# Shaping a minibinder against a MarR family regulator

The target is a DNA-binding MarR family transcriptional regulator from Streptomycetaceae, possibly a single domain of it.

Target sequence: MQWRASLSAMDGVRLLRLGKRLTELGRAMVTEHASATLTPGEIAVVSDVYQHPGSSVQDIRVRTGFAQSHVSTSVARLRERGLLDAEPDPADGRRTLLSVSAPARDYVRARAARPAEPLLAAALPDPAQARRAAELLDELAALLLPAPPPPAP

Starting binder: DDDDDEESAIALIRRLRRRIRELKSSSSVSSEAAKDAALFRLFIYEQIVDFASSSSSPSSEFKEELDEFFFDISDLIVFFFGN

Folding the sequences together gives this model.
Amino acid sequence: MQWRASLSAMDGVRLLRLGKRLTELGRAMVTEHASATLTPGEIAVVSDVYQHPGSSVQDIRVRTGFAQSHVSTSVARLRERGLLDAEPDPADGRRTLLSVSAPARDYVRARAARPAEPLLAAALPDPAQARRAAELLDELAALLLPAPPPPAP
Amino acid sequence: DDDDDEESAIALIRRLRRRIRELKSSSSVSSEAAKDAALFRLFIYEQIVDFASSSSSPSSEFKEELDEFFFDISDLIVFFFGN
């Protein structure tokens, strides 16, 4: 199909528009549309627990400065959504220790590794175009993205 | 209300962005720990984007902070995950 090559010598405006479109597609690949949305306060709680696995509600409260009722309510909602696990403290059975669940951690890792082709198939008229677009993006990435950094000493 | 939530989201973004600079400069942080921290920030980015999509009119400041957060995360991912 010749029309793509013959219609457009790449220029700055077209490059800018293409970059915006690629950003939108990439964002869709790494984000998820959920039926229930976390508030920023709830997001802050799960962020704290991720950085400090094995935290109690008290630990979270002290570090974040949130009210105990906010932390407790947020923990309950995050557990309901499967984002946090809770286990009794083996040193003090009255305390509950919180961590980000293994499925939540595995899901994030799996999403970062997800290939582009299925998303492109949803955005393009047919599967052959999606496969071709994925191939072209791999070639562009090899040319345009920086080389990986050297290993840490 | 929506303004308070937006300010909270911006504050969280700024906190997580500050840590990115430390992760890139620290020789004591293992590659696996840094990769995990980058993926976690991507997860948090997703949650904030979902929140913003439910908001009626996000401010230009919020949109800018969110876009800059994504670029910082993507740079961190390339820094530690590049093949």

The site runs from the helix bearing target R27, through the A34–T39 loop, to the helix bearing P40, I43 and Y50, with V108 and R109 alongside. The 83-residue binder meets it mainly with the second of its three helices. All structures and outcomes here are computer predictions, untested by experiment. Each step mutates the parent sequence, the best binder so far, and is compared with it.

## Helix 2, from target Y50 to the S35 loop

Step 1 is F40V/F79I. Binder F40 lies against target S47 and Y50, and F79 against target P149. The modelled interaction gets weaker, so the parent stays. V40 reaches only Y50 and I79 just grazes P149, suggesting that the smaller side chains cover too little surface.

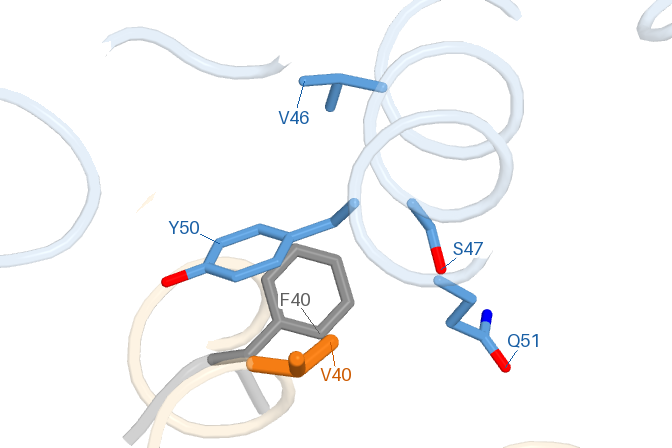
F40V beside target S47 and Y50, with the old side chain gray, the new one orange and target residues blue. Each close-up shows one of several predicted models, with close polar atoms joined by dashes; the description keeps to bonds found in a majority of the models.

Step 2, E46A, removes a glutamate that touches target T31 and pairs with R111, but sits near the acidic E32. This is expected to enhance affinity and is carried forward. Alanine keeps the T31 contact. Relief from charge repulsion may outweigh the lost salt bridge.

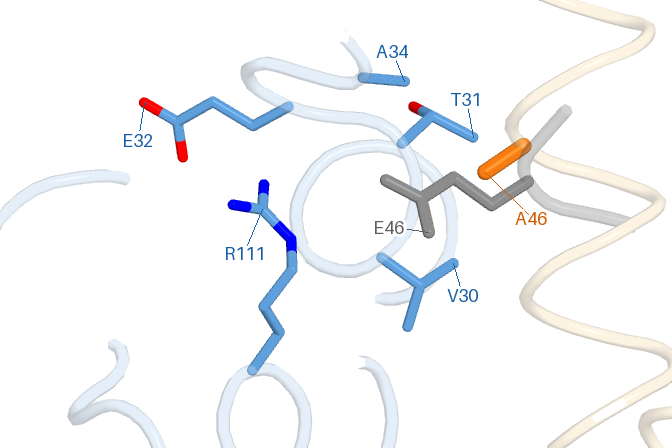
E46A with target T31, E32 and R111.

In step 3, F51A/F70L replaces one ring resting on target P40 and another on target T23 and R27. The modelled interaction becomes far weaker, and the pair is discarded. No reliable binding arrangement emerges, and either lost ring could be responsible.

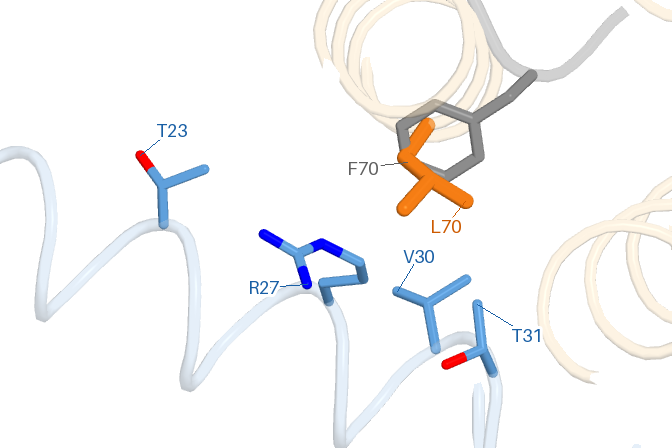
F70L with target T23 and R27.

Step 4 makes Q47E/D50A, where binder Q47 touches target L38 and I43, and D50 touches target A34. The modelled interaction gets stronger, giving a new parent. E47 adds hydrogen bonds to target S35, including its backbone, while A50 nestles against A34 and A36. The loop seems to suit a hydrogen-bond acceptor with a small neighbour, though the two contributions are not separated.

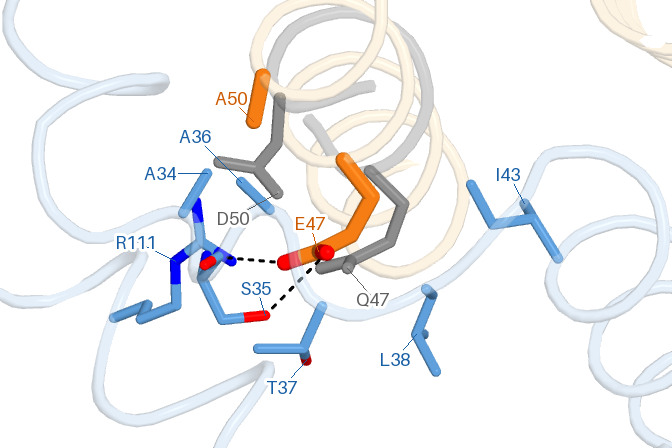
Q47E/D50A with target A34, S35, A36 and L38.

## The flanks at target R109 and R27

Step 5 is D5R/L39A/A50R/F70A. The original residues contact, respectively, target P40, R109 and A112, A34 and A36, and R27. The set is expected to reduce affinity and is dropped. The binder shifts: R50 hydrogen-bonds to the target backbone at T31 and A34, but A70 has no lasting partner and binder Y45 loses its packing on target R27 and T31. The lost packing may outweigh the new bonds.

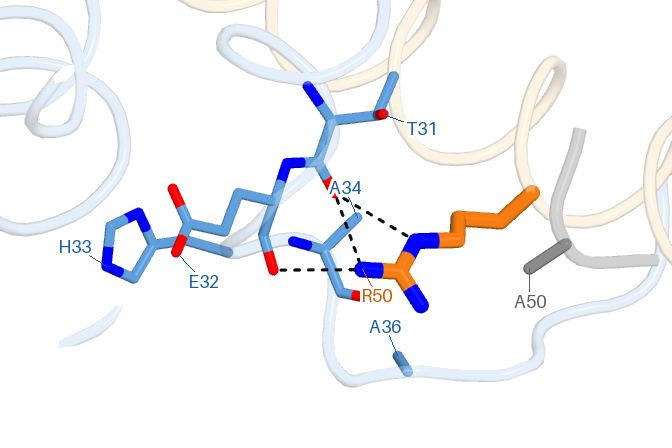
A50R with target T31, A34 and A36.

Step 6 combines L39I/F40L/F70H/F80I. Binder L39 meets target R109 and A112, F40 covers target V46, S47 and Y50, F70 meets target R27, and F80 skims target P148. Predicted affinity falls sharply, and the parent stands. The binder cannot be placed with confidence, perhaps because several packing surfaces change at once.

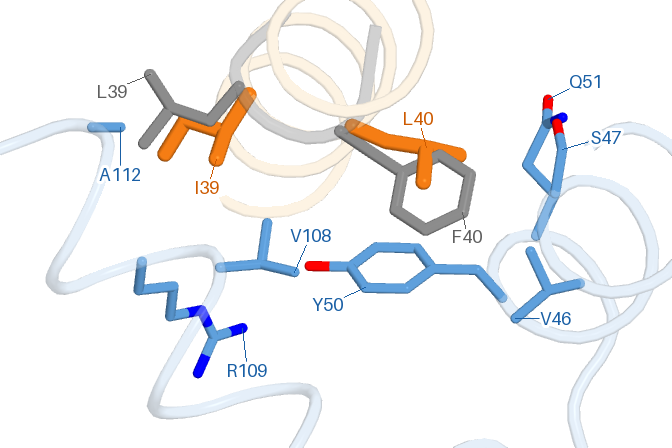
L39I/F40L with target S47, Y50, R109 and A112.

Step 7 tries A37F/F43W/D67E/F70L. The backbone of binder A37 hydrogen-bonds to target Y50, F43 touches target Y107 and V108, and D67 and F70 both engage target R27. The modelled interaction weakens, so none is kept. W43 reaches target L38, V46 and V108, and L70 still touches R27. However, F37 only brushes Y50 and E67 loses the salt bridge, both plausible costs.

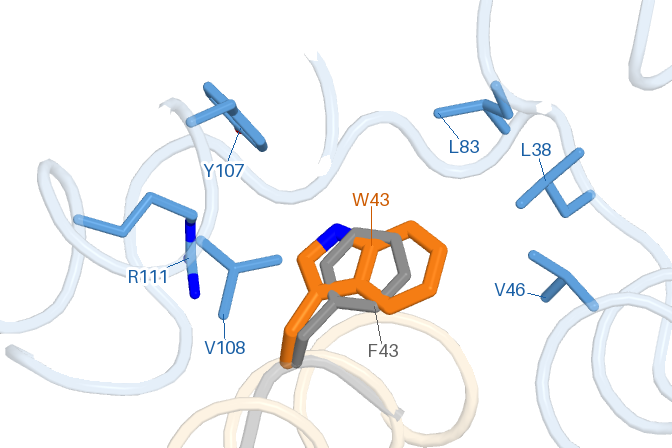
F43W with target L38, V46, Y107 and V108.

Step 8, F70Y, adds a hydroxyl to the ring lying on target R27. A large reduction in affinity is expected, and phenylalanine stays. No dependable complex is predicted, so contacts cannot explain why so small a change costs so much.

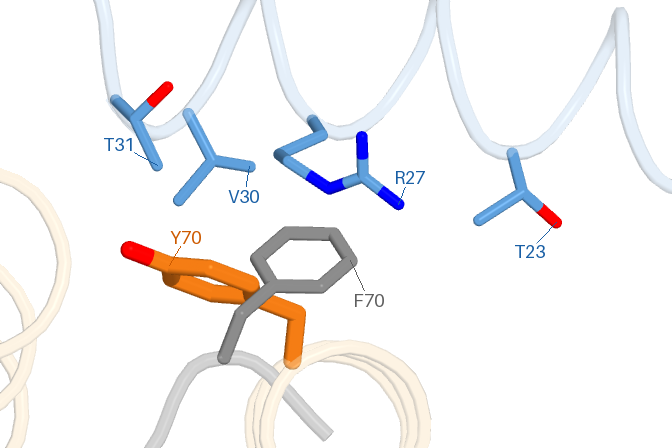
F70Y with target R27, V30 and T31.

## The aromatic contacts and their rim

Step 9, F43W/F51W, enlarges the rings on target Y107 and V108 and on target P40. The modelled interaction strengthens, and both join the parent sequence. W43 spans target L38, V46 and V108, while W51 stays on P40. Broader rings probably cover these nonpolar surfaces better. F43W was also in step 7, a reminder that a combination's result is no verdict on each member.

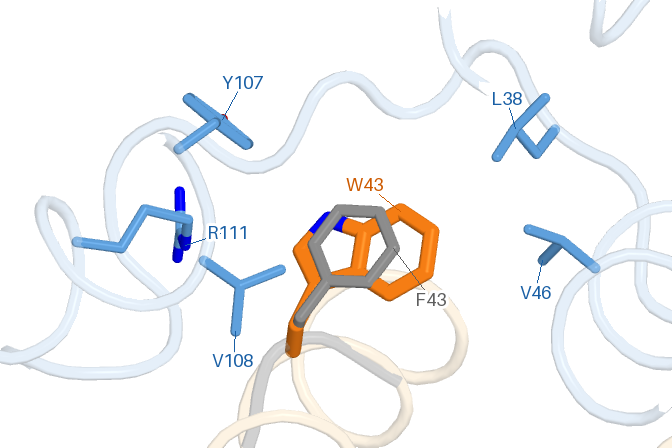
F43W with target L38, V46 and V108.

In step 10, A50D/F70L alters the residues touching target A36 and target T23 and R27. This is expected to reduce affinity and is set aside. D50 touches A34 instead, L70 keeps only R27, and binder E47 loses its bond to the backbone of target S35. An aspartate so near E47 may disturb its fit.

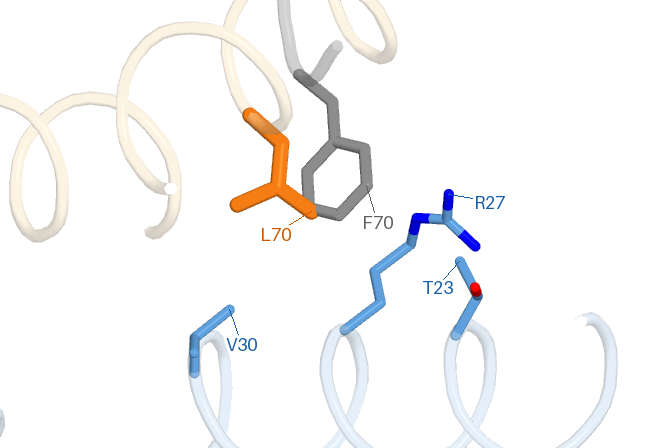
F70L with target T23, R27 and V30.

Step 11 is L12F/W51R. Binder L12 sits on target I43 and A44, and W51 on target P40. The modelled interaction gets much weaker, and the parent is retained. The binder's placement becomes uncertain; crowding at position 12 or a charge against the nonpolar proline could be the cause.

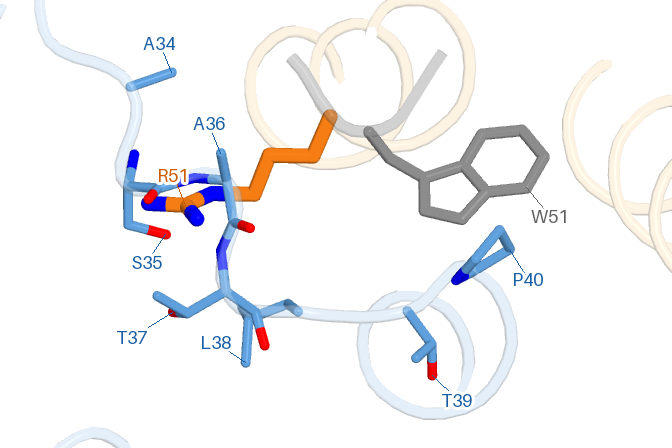
W51R, overlaid on the parent's pose, with target L38, T39 and P40.

Step 12, A33R, changes a residue with no consistent target contact. Predicted affinity is essentially unchanged, so alanine remains. Binder R33 only grazes target Y50, probably too peripheral a contact to matter.

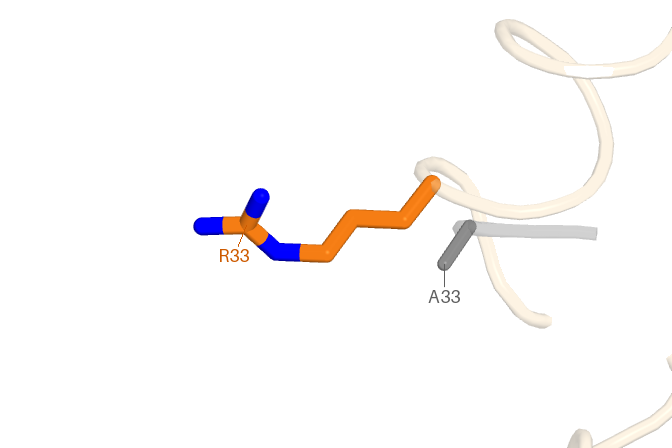
A33R, with no target residue near enough to be drawn.

## Around target P40, Y50 and the tail

Step 13 makes S8D/I44V/I48L/G82S. Binder S8 lightly touches target P40, I44 rests on target I43, I48 skims that same residue, and G82 skims target P146. The set is expected to enhance affinity and becomes the parent. D8 now contacts target P40, G41 and F66, V44 keeps I43, L48 covers P40 and I43, and S82 meets P148. Firming up marginal contacts probably helps, though no single mutation can be credited.

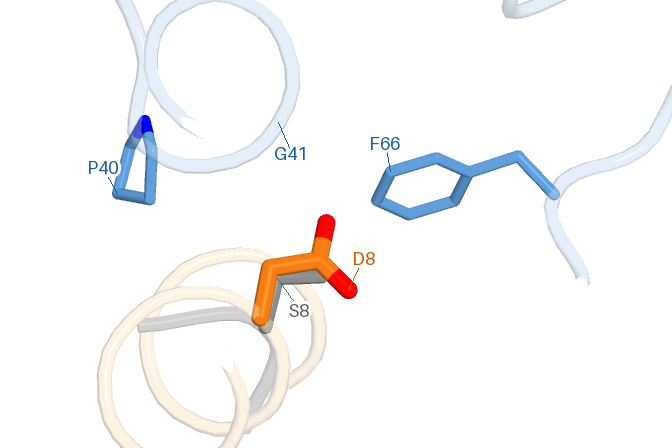
S8D with target P40, G41 and F66.

Step 14 is R19H/F40P/L42E/F81H. Binder F40 lies on target S47 and Y50 and L42 on target V30, while R19 and F81 brush target Q51 and the proline-rich tail, respectively. The modelled interaction is far weaker, and all are rejected. Binder P40 retains only Y50, E42 hardly reaches V30, both histidines lack steady partners, and binder D36 loses its bonds to target Y50 and R109. Proline likely distorts helix 2, and glutamate suits a valine surface poorly.

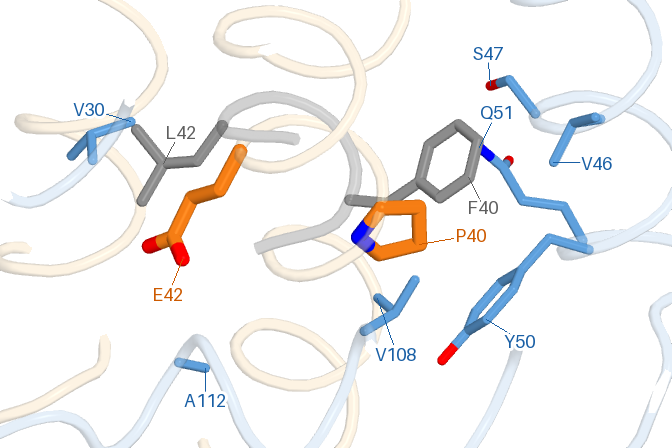
F40P/L42E with target V30, S47 and Y50.

## Beside target V30 and R111

Step 15, A46E/W51F, reverts two positions. Binder A46 lightly touches target V30, T31, A34 and R111, and W51 rests on target P40. Affinity is expected to drop, so the parent holds. F51 still meets P40 and E46 regains the R111 salt bridge, but binder E47 loses its hydrogen bonds to target S35. The adjacent glutamates may interfere with each other.

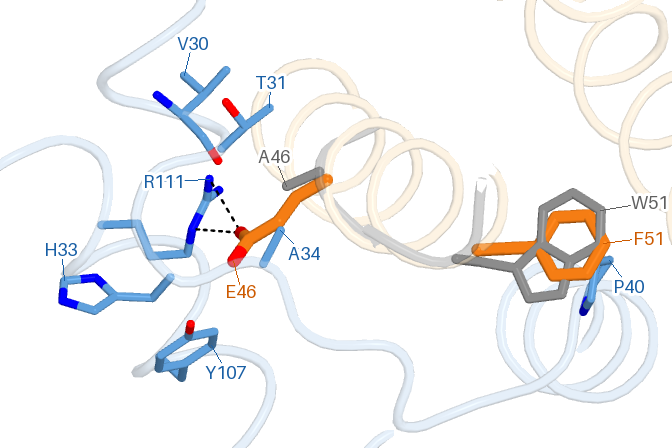
A46E/W51F with target A34, P40 and R111.

Step 16 is D8I/V44I/A46E/F71D. Binder D8 contacts target P40, G41 and F66, V44 meets target I43, A46 lies loosely by target V30 and R111, and F71 touches target T23. The modelled interaction gets weaker, leaving the parent in place. I8 loses G41, and I44 keeps I43. E46 and D71 form salt bridges with target R111 and R27, yet E47 again loses S35, which points to the glutamate at 46 as one likely cost.

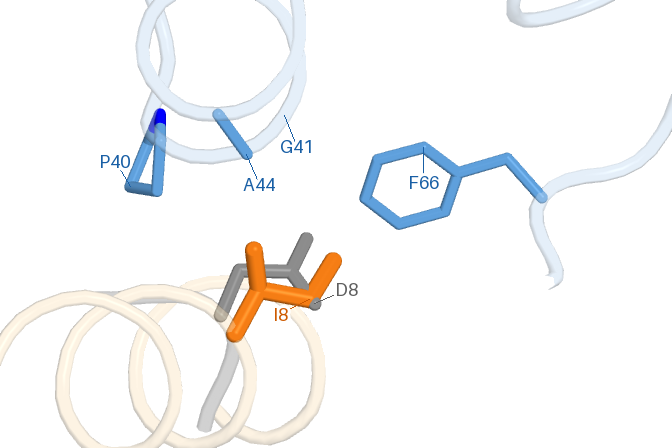
D8I with target P40, G41 and F66.

Step 17 revisits F70Y, on the ring that still lies against target R27. The modelled interaction is about the same, and the parent is kept. Y70 hydrogen-bonds to the R27 backbone and adds target V30, while binder D8 loses target G41. The contrast with step 8 suggests that tolerance of tyrosine depends on the rest of the binder.

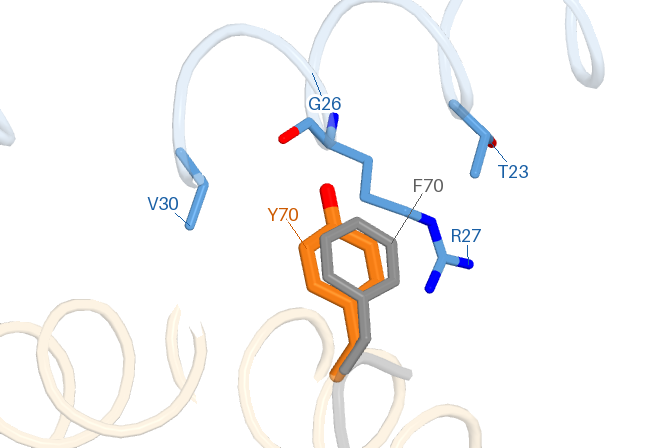
F70Y with target R27 and V30.

## The whole interface

The best design comes from step 13 and carries S8D/F43W/I44V/E46A/Q47E/I48L/D50A/F51W/G82S. Its interface is confidently predicted, and its modelled interaction is far stronger than the starting binder's.

Final binder: DDDDDEEDAIALIRRLRRRIRELKSSSSVSSEAAKDAALFRLWVYAELVAWASSSSSPSSEFKEELDEFFFDISDLIVFFFSN

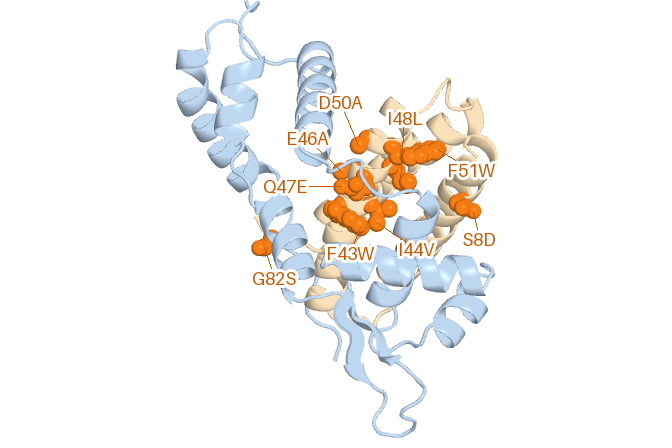
The final complex, with the target pale blue, the binder pale orange and side chains that differ from the start as orange spheres.

The predictions favor a helix 2 rich in large nonpolar side chains: binder F40 on target S47 and Y50, W43 among target L38, V46 and V108, and W51 on target P40. Aliphatic binder residues 12, 44 and 48 cover target I43, with D8 beside target P40. At the target's S35 loop, they favor binder E47 as a hydrogen-bond acceptor, with alanines at 46 and 50. On the flanks, binder D36 pairs with target R109, while Y45, D67 and F70 surround target R27.

They disfavor glutamate at binder position 46, even with its salt bridge. Variants that remove the ring at 40, 51 or 70, or put a charge at 42 or 50, also fare worse, although always alongside other mutations.